The starting design was a 63-residue minibinder modelled against the flagellar assembly protein FliH from Heyndrickxia, in a sequence that may represent only one domain. All structures and outcomes described here are model predictions, and none was measured by experiment.

Target sequence: MSKIIKSRTGVQSEIKAKVIEIKDISCLQPVEEIDETDPLEQEKKLILEKFQQQAHEIIQRAEQEALLIKNQTLEEKQAWNEEKALLIEEAKAIGFQQGLTEGQQQGFAQYNGQLDMVNQMTADLKGEYVRYIESAEKVILDLGMKAAERILHETIEEQPEKFLNIVKEALKEVKEHREVHILVHPTQYSFVIQCKDELDAIFPSNQQCYVYADDELSEFQCLIETSHGRVDASVDSQLTELKVKLMEFVEGETI

Starting binder sequence: TIEIIIRIFARLLRLLQRLARELKESGNNLDYYFASAVIAGIKRVLAELRAIAARRRRRRRRA

Modelled complex:
């Protein structure tokens, strides 16, 4: 239940404020004629004046203390406002530096993450390339062997003495046998028989080399038969055997 | 792509040359003869592929 001290007639109060001189209230007190021959009346008057002066001094001291407290409160409020402003600027500076540092760190982390991704993609592409090469090697080996077969066939057709070299190399594997039978196609027979003396020179004088035409063989086939077995010196058979050996090397080097 | 094929043939040539040395050292004269013939054939094919690749590089540089 507060008194209406804030009650403003001020909404209506462009009223010219009159200064009421409060000190004039004491001056309006009429001067009473005092019987100066009465000692008791003089003493009462002096005592009253003394108490009035003491009351005035108490009020003045209270007003001075109120002003000191008010001024101290204003000074503390100003000091706090200044300290608060400094703390706000410090917090802004710290927040700005933190934001800058975090932004730089995030920028570096994102950049490094992108570099790692590119490096991983490059590694993955290299791995795919290697697997592609390995999966294609068997196909390319077969193609290389077919190319080699064609070149050998053409070489033998152009230079019939090359077929004779095949026969000679095959005979070296069986030169310890007493009797050797060489089976070739009829078209090769004439070339081989023309060079029979060269074939006989591979063997000791007590061994015999016989050449037969076999029309079931191809032009590029050569069979050498002995009492103990058969050597297949045919182009097709030898290249197939070589392909198997090469495949073993390819698989042996796979990681 | 032609460069990939060249690389595969070059690797197969190296493996075949190693096999041929092993065959010669073990005294397999017939096998060595055929390995040598295949080596020669592959070298010829490889030379042609490299010539084709060189022609294609010159045309791409002009384009």
């Amino acid at each position: 239940m507060s008194k209406i001290i804030k009650s403003r007639t001020g909404v209506q109060s462009e009223i010219k404020a009159k200064v009421i001189e409060i000190k004039d209230i004491s001056c309006l007190q009429p001067v009473e004629e005092i019987d100066e021959t009465d000692p008791l009346e003089q003493e009462k008057k002096l005592i009253l004046e003394k108490f009035q002066q003491q009351a005035h001094e108490i009020i003045q001291r209270a007003e001075q203390e109120a002003l000191l407290i008010k001024n101290q409160t204003l000074e503390e409020k100003q000091a706090w406002n200044e300290e608060k402003a400094l703390l706000i600027e410090e917090a802004k500076a710290i927040g700005f530096q933190q934001g800058l540092t975090e932004g730089q760190q995030q920028g570096f982390a994102q950049y490094n993450g992108q570099l790692d991704m590119v490096n991983q993609m490059t590694a993955d592409l290299k791995g795919e390339y290697v697997r592609y090469i390995e999966s294609a090697e068997k196909v390319i080996l077969d193609l290389g062997m077919k190319a080699a077969e064609r070149i050998l066939h053409e070489t033998i057709e152009e230079q019939p003495e090359k077929f004779l070299n095949i026969v000679k190399e095959a005979l070296k594997e069986v030169k310890e046998h007493r009797e050797v039978h060489i089976l070739v196609h009829p078209t090769q027979y004439s070339f081989v028989i023309q060079c029979k003396d060269e074939l006989d020179a591979i063997f000791p004088s007590n061994q015999q080399c016989y050449v037969y035409a076999d029309d079931e063989l191809s032009e590029f086939q050569c069979l050498i038969e002995t009492s103990h077995g058969r050597v297949d010196a045919s182009v097709d058979s030898q290249l197939t055997e070589l392909k198997v050996k090469l495949m073993e090397f390819v698989e042996g080097e796979t990681i | 792509t032609i460069e990939i094929i060249i690389r595969i043939f070059a690797r197969l040539l190296r493996l075949l040359q190693r096999l041929a040395r092993e065959l010669k050292e073990s005294g397999n004269n017939l096998d060595y003869y055929f390995a040598s013939a295949v080596i020669a054939g592959i070298k010829r094919v490889l030379a042609e592929l490299r010539a084709i690749a060189a022609r294609r590089r010159r045309r791409r540089r002009r384009a």

The binder laid two helices across a largely helical face of the target. On its first helix, Ile8, Phe9, Leu12, Leu16 and Leu19 covered a nonpolar stretch that included target Ile140, Leu141, Leu242 and Leu246, while binder Arg11 and Arg18 formed salt bridges at an acidic edge made by target Glu137 and Glu253. On the second helix, binder Leu30, Tyr33, Phe34 and Val38 occupied the surface around target Ala148, Ile166, Ala170 and Gln238.

## Candidate 1: positions 30 and 38

In the variant with binder leucine 30 to serine and valine 38 to methionine, predicted recognition of the target was poorer than in the starting design. Leu30 had rested among target Glu169, Ala170, Glu173, Ala233 and Gln238, and Val38 against target Ala148 and Leu242. The variant could not be placed reliably, so its contacts were unknown. Serine offers little nonpolar surface and methionine needs more room than valine, so either swap could have been responsible.

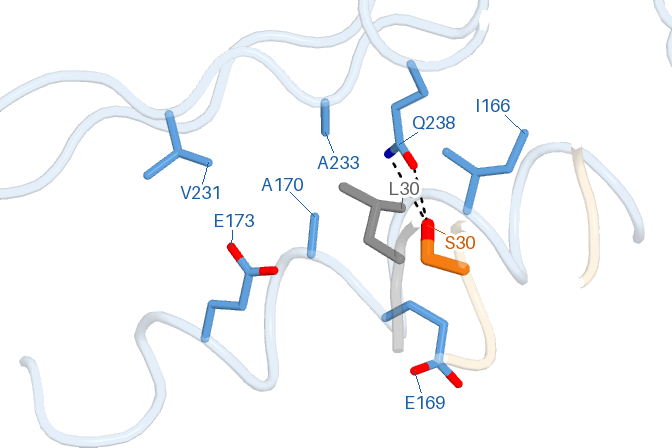
Leucine 30 to serine near target Ala170, Glu173 and Gln238, with the old side chain gray, the new one orange and target residues blue. Only one of the repeated predictions is pictured each time, with dashes for its possible hydrogen bonds; a bond that most other predictions lack is treated as absent in the text.

## Candidate 2: position 41

Glycine 41 to valine — predicted call: better. Glycine, on the second helix, had only grazed target Ile151, whereas valine reached target Ala147, Ala148 and Ile151. It probably filled empty space over this nonpolar patch, although binder Arg7 and Ile8 gave up packing with target Tyr129 and Ile133, respectively. This became the best design so far.

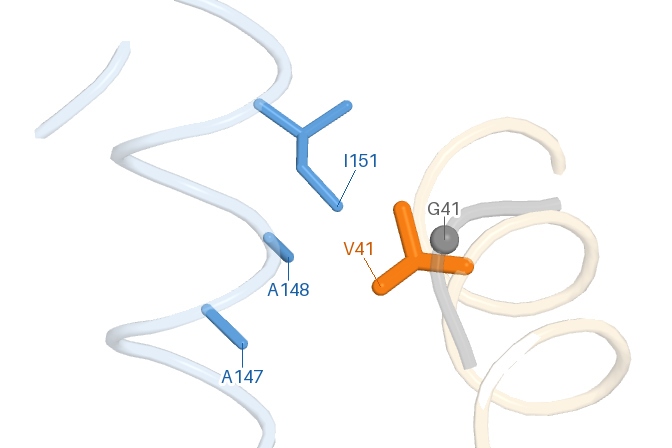
Glycine 41 to valine beside target Ala147, Ala148 and Ile151.

## Candidate 3: positions 11 and 30

Where arginine 11 to tyrosine and leucine 30 to isoleucine were made, the binder's predicted affinity fell sharply. No dependable binding arrangement emerged. Tyrosine could not reproduce the salt bridges from Arg11 to target Glu137 and Glu253, and isoleucine, which branches closer to the backbone, may have fitted the Leu30 site by target Ala170 less well. The two effects could not be separated, and both swaps were dropped.

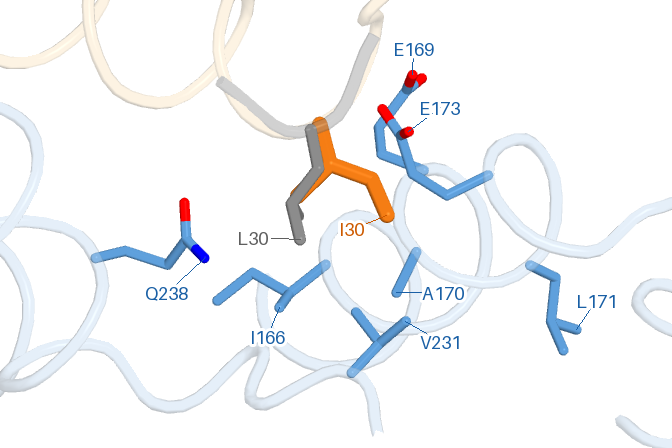
Leucine 30 to isoleucine near target Ala170, Glu173 and Gln238, with the variant laid onto the earlier design's pose.

## Candidate 4: position 29

Modelled engagement of the target by the asparagine 29 to histidine variant persisted about unchanged. Both residues, at the start of the second helix, made a backbone hydrogen bond to target Glu173, which needs no particular side chain. Histidine also leaned on target Lys172, while binder Leu19 lost touch with target Lys245. The swap was not adopted from this candidate.

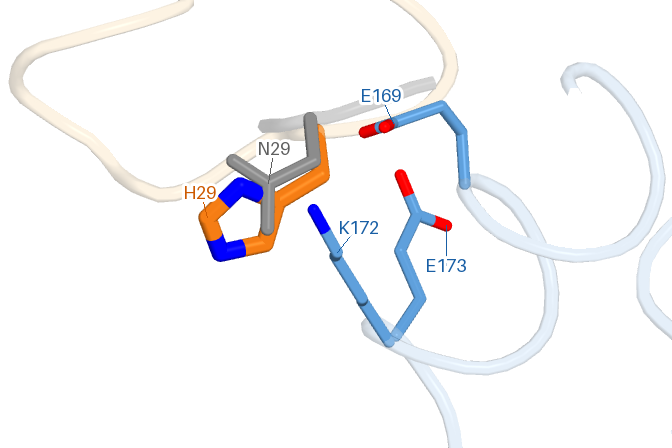
Asparagine 29 to histidine beside target Glu169, Lys172 and Glu173.

## Candidate 5: positions 15 and 46

Bottom line on leucine 15 to arginine with leucine 46 to isoleucine: improved predicted binding. Leu15, on the first helix, had lain against target Val250 and Glu253. Arginine kept the Val250 contact and added salt bridges to target Glu137 and Glu253, and its long stem and charged tip seemed suited to this boundary between nonpolar and acidic surface. Position 46 had no consistent target contact with either residue, although binder Ile42 now met target Gly144. Arginine was the likelier contributor but was not tested alone. Both swaps were carried forward.

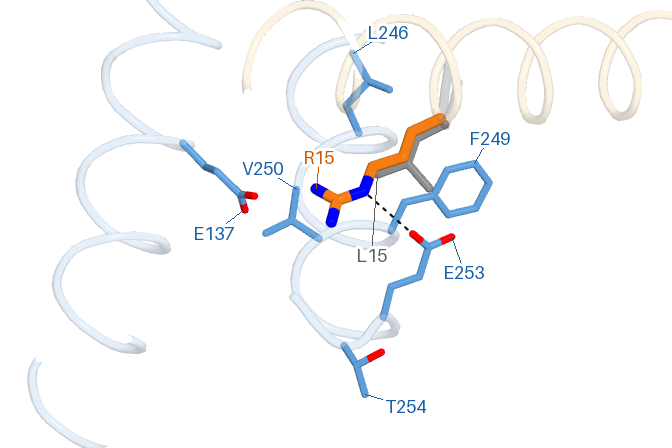
Leucine 15 to arginine near target Glu137, Val250 and Glu253.

## Candidate 6: positions 8 and 29

In the variant with isoleucine 8 to histidine and asparagine 29 to histidine, computed recognition of the target was improved over the best design so far. His8 kept the contact of isoleucine with target Ile140 but lost that with target Glu137. Asn29 had only brushed the target in this background, whereas His29 lay against target Lys172 and made the backbone hydrogen bond to target Glu173. Binder Arg15 and Val41 gained contacts elsewhere, while Ile5 and Leu19 lost some. Because His29 alone had been neutral in an earlier background, the source of the gain was unclear. Both swaps were retained.

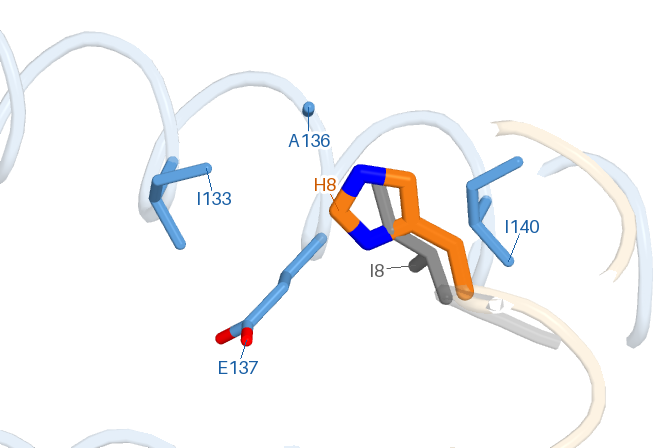
Isoleucine 8 to histidine near target Ala136, Glu137 and Ile140.

## Candidate 7: position 16

Leucine 16 to tyrosine — predicted call: far worse. Tyrosine kept the contacts of leucine with target Leu242 and Leu246 and extended to target Met145. On the second helix, however, binder Leu30, Val38 and Ile42 lost packing with target Glu173, Ala148 and Gly144, respectively, though binder Ala37 gained target Leu152. The large ring and its polar hydroxyl probably fitted this nonpolar site badly and disturbed the neighbouring helix. Leu16 stayed.

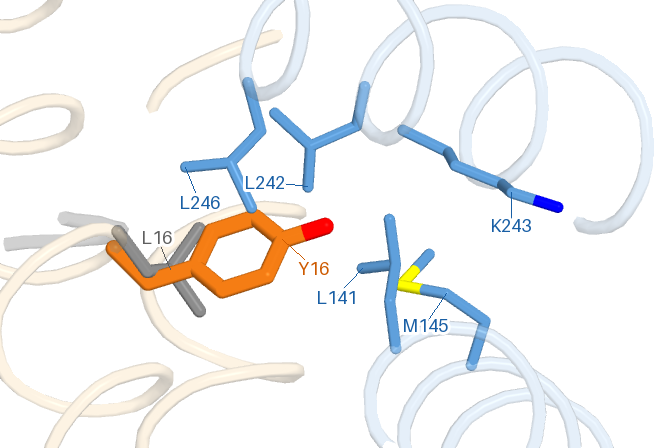
Leucine 16 to tyrosine among target Met145, Leu242 and Leu246.

## Candidate 8: position 48

Where glutamate 48 to valine was made, expected affinity was essentially preserved. Neither residue had a lasting contact with the target, which probably explains why removing the charge mattered little. Binder Leu19 regained target Phe249 without evident benefit, and the swap was set aside.

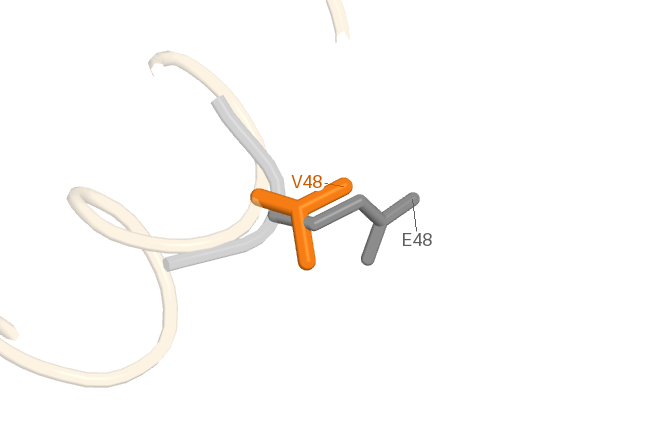
Glutamate 48 to valine, with no target residue close enough to be drawn.

## Candidate 9: positions 11 and 25

Predicted engagement of the target by the variant with arginine 11 to lysine and glutamate 25 to arginine held roughly level. Lysine maintained the salt bridge to target Glu137, suggesting that either positive side chain could serve there. Position 25, late in the first helix, made no regular target contact with either charge. Neither swap was kept.

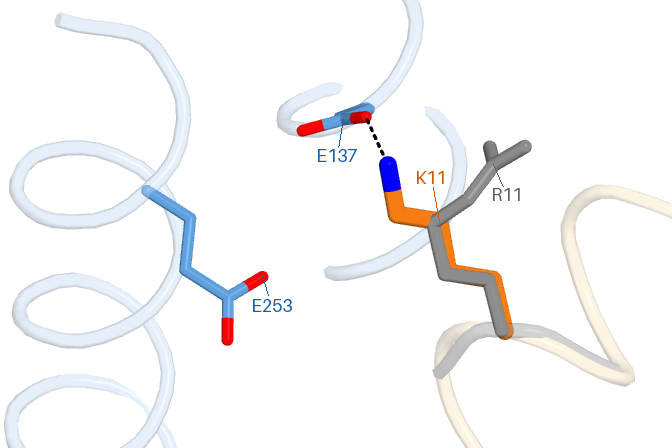
Arginine 11 to lysine near target Glu137 and Glu253.

## Candidate 10: positions 8, 23 and 40

Bottom line on histidine 8 to leucine, leucine 23 to aspartate and alanine 40 to glutamate: improved modelled binding. His8 had contacted target Ile140, and leucine spread onto target Ala136 and Glu137 as well, plausibly a better match for this partly nonpolar surface. Position 23 only skimmed target Lys245 before and after, and position 40 had no stable contact. Binder Leu12 and Leu19 gained target Leu246 and Phe249, respectively, while binder Leu30 and Ala35 shed some packing. No swap could be credited individually, and all three entered the best design so far.

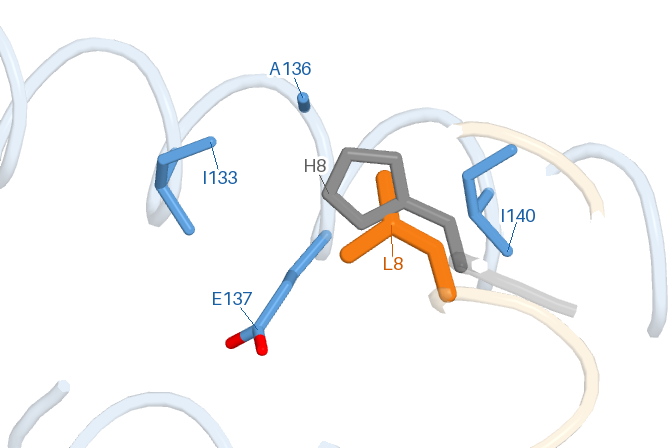
Histidine 8 to leucine beside target Ala136, Glu137 and Ile140.

## Candidate 11: position 34

In the phenylalanine 34 to threonine variant, predicted recognition of the target was poorer than in the best design so far. The ring had spanned target Leu152, Ile166, Val235 and Gln238, whereas threonine reached only Gln238 and probably left the nonpolar pocket unfilled. Binder Val38 also lost target Met145, and binder Arg18 lost its salt bridge to target Glu253. Phe34 stayed.

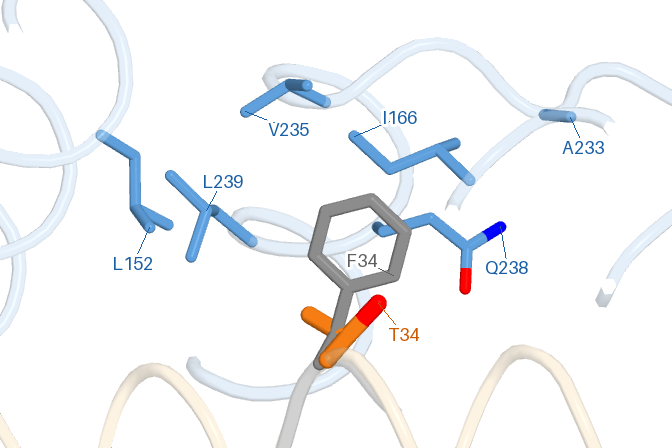
Phenylalanine 34 to threonine among target Leu152, Ile166, Val235 and Gln238.

## Candidate 12: positions 11 and 45

Arginine 11 to lysine with valine 45 to isoleucine — predicted call: no appreciable difference. Arg11 had bridged target Glu137 and Glu253 in this background, and lysine held only Glu137, which apparently sufficed. On the second helix, Val45 had made no sustained contact and isoleucine just grazed target Ala147. Neither swap was carried forward.

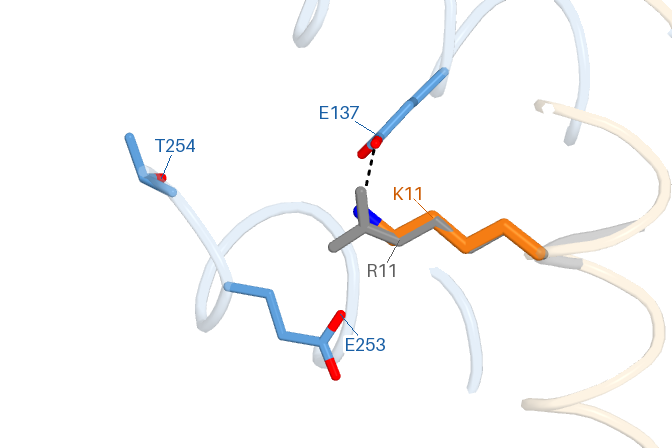
Arginine 11 to lysine near target Glu137, Glu253 and Thr254.

## Candidate 13: positions 28, 34 and 49

Where asparagine 28 to lysine, phenylalanine 34 to threonine and leucine 49 to alanine were made, computed affinity dropped steeply. Thr34 again kept only target Gln238 from the pocket that phenylalanine had filled. Position 28, in the loop, scarcely touched target Glu173 with either residue, and position 49 had no persistent contact. The decline exceeded that with Thr34 alone, and the contacts did not explain why. All three swaps were dropped.

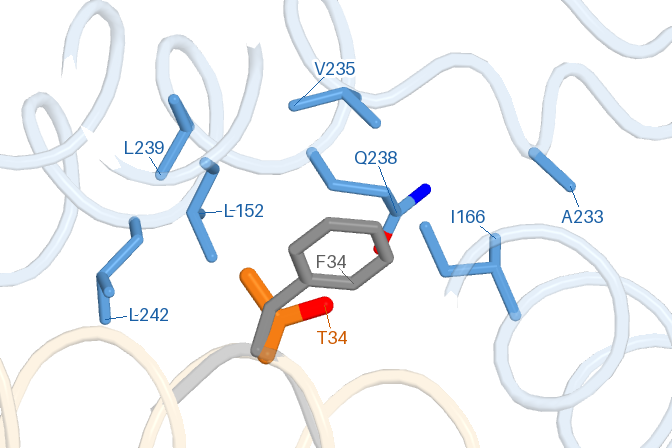
Phenylalanine 34 to threonine near target Leu152, Ile166, Val235 and Gln238.

## Candidate 14: positions 4, 5 and 37

Expected engagement of the target by the variant with isoleucine 4 to phenylalanine, isoleucine 5 to valine and alanine 37 to asparagine remained much the same. Phe4, near the start of the first helix, reached target Ile133 and Ala136, where isoleucine had made no steady contact. Position 5 stayed marginally in touch with target Ile140, and Asn37 settled against target Leu152, which alanine had only brushed. Binder Leu8 lost target Glu137. The added contacts, perhaps too peripheral, brought no net gain, and the swaps were not adopted.

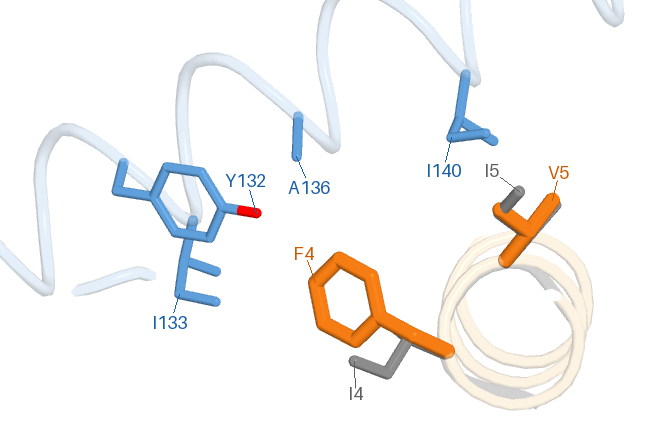
Isoleucine 4 to phenylalanine and isoleucine 5 to valine near target Ile133, Ala136 and Ile140.

## Candidate 15: positions 9, 15 and 38

Bottom line on phenylalanine 9 to leucine, arginine 15 to tyrosine and valine 38 to phenylalanine: much poorer predicted binding. Leu9 preserved the contact with target Ile140. Tyr15 lay against target Leu246 and Phe249 but forfeited the salt bridges to target Glu137 and Glu253. Phe38 kept the neighbours of valine, target Met145, Ala148 and Leu242, and also reached target Leu141, Gly144 and Leu246, while binder Leu12 and Leu19 lost Leu141 and Leu246, respectively. Lost charge pairing, crowding by the ring, or both may have been responsible. None of these swaps was kept.

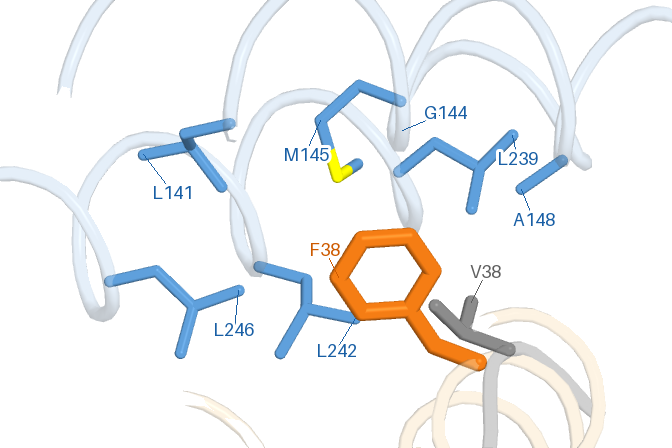
Valine 38 to phenylalanine among target Leu141, Met145, Ala148, Leu242 and Leu246.

## Overall best design

Candidate 10 was the best overall, with a confidently modelled interface and far better predicted binding than the start. It differed from the starting binder by Leu8, Arg15, Asp23, His29, Glu40, Val41 and Ile46.

Final binder sequence: TIEIIIRLFARLLRRLQRLAREDKESGNHLDYYFASAVIEVIKRVIAELRAIAARRRRRRRRA

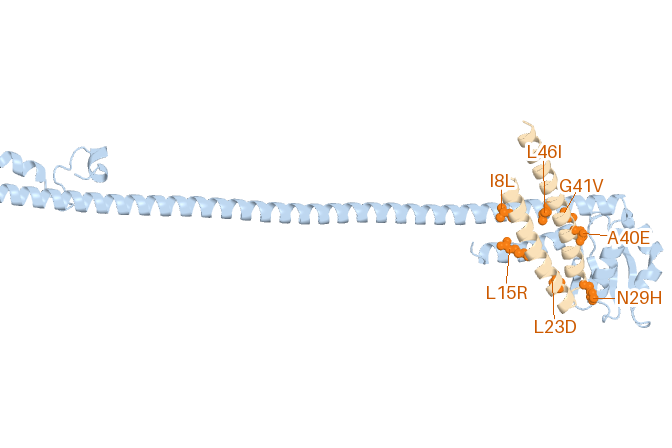
The whole final complex, with the target pale blue, the binder pale orange and the side chains that differ from the start as orange spheres.

## What the predictions favored

The predictions favored nonpolar side chains of matched size at the centre of the interface. On the binder's first helix, leucines 8, 12, 16 and 19 covered the strip from target Ile140 to Phe249. On the second, Phe34 filled the pocket by target Leu152, Ile166 and Val235, and Val41 covered target Ala147, Ala148 and Ile151. Single swaps gave the firmest support to Leu16, Phe34 and Val41. Binder Leu30 and Val38 were also best left in place, although they were changed only alongside other residues.

At the acidic edge formed by target Glu137 and Glu253, the predictions favored positive charge at binder positions 11, 15 and 18, with lysine tolerated at 11. At the other end, binder His29 and Leu30 made backbone hydrogen bonds to target Glu173, and binder Asp31 paired with target Lys245.

The changes to avoid were tyrosine at binder position 16 and a small polar residue at 34. On weaker evidence from combined swaps, so were tyrosine at 11 or 15, serine or isoleucine at 30, and larger side chains at 38. Reaching more target residues did not by itself improve predicted binding, particularly when the enlarged side chain came at the cost of its neighbours' contacts.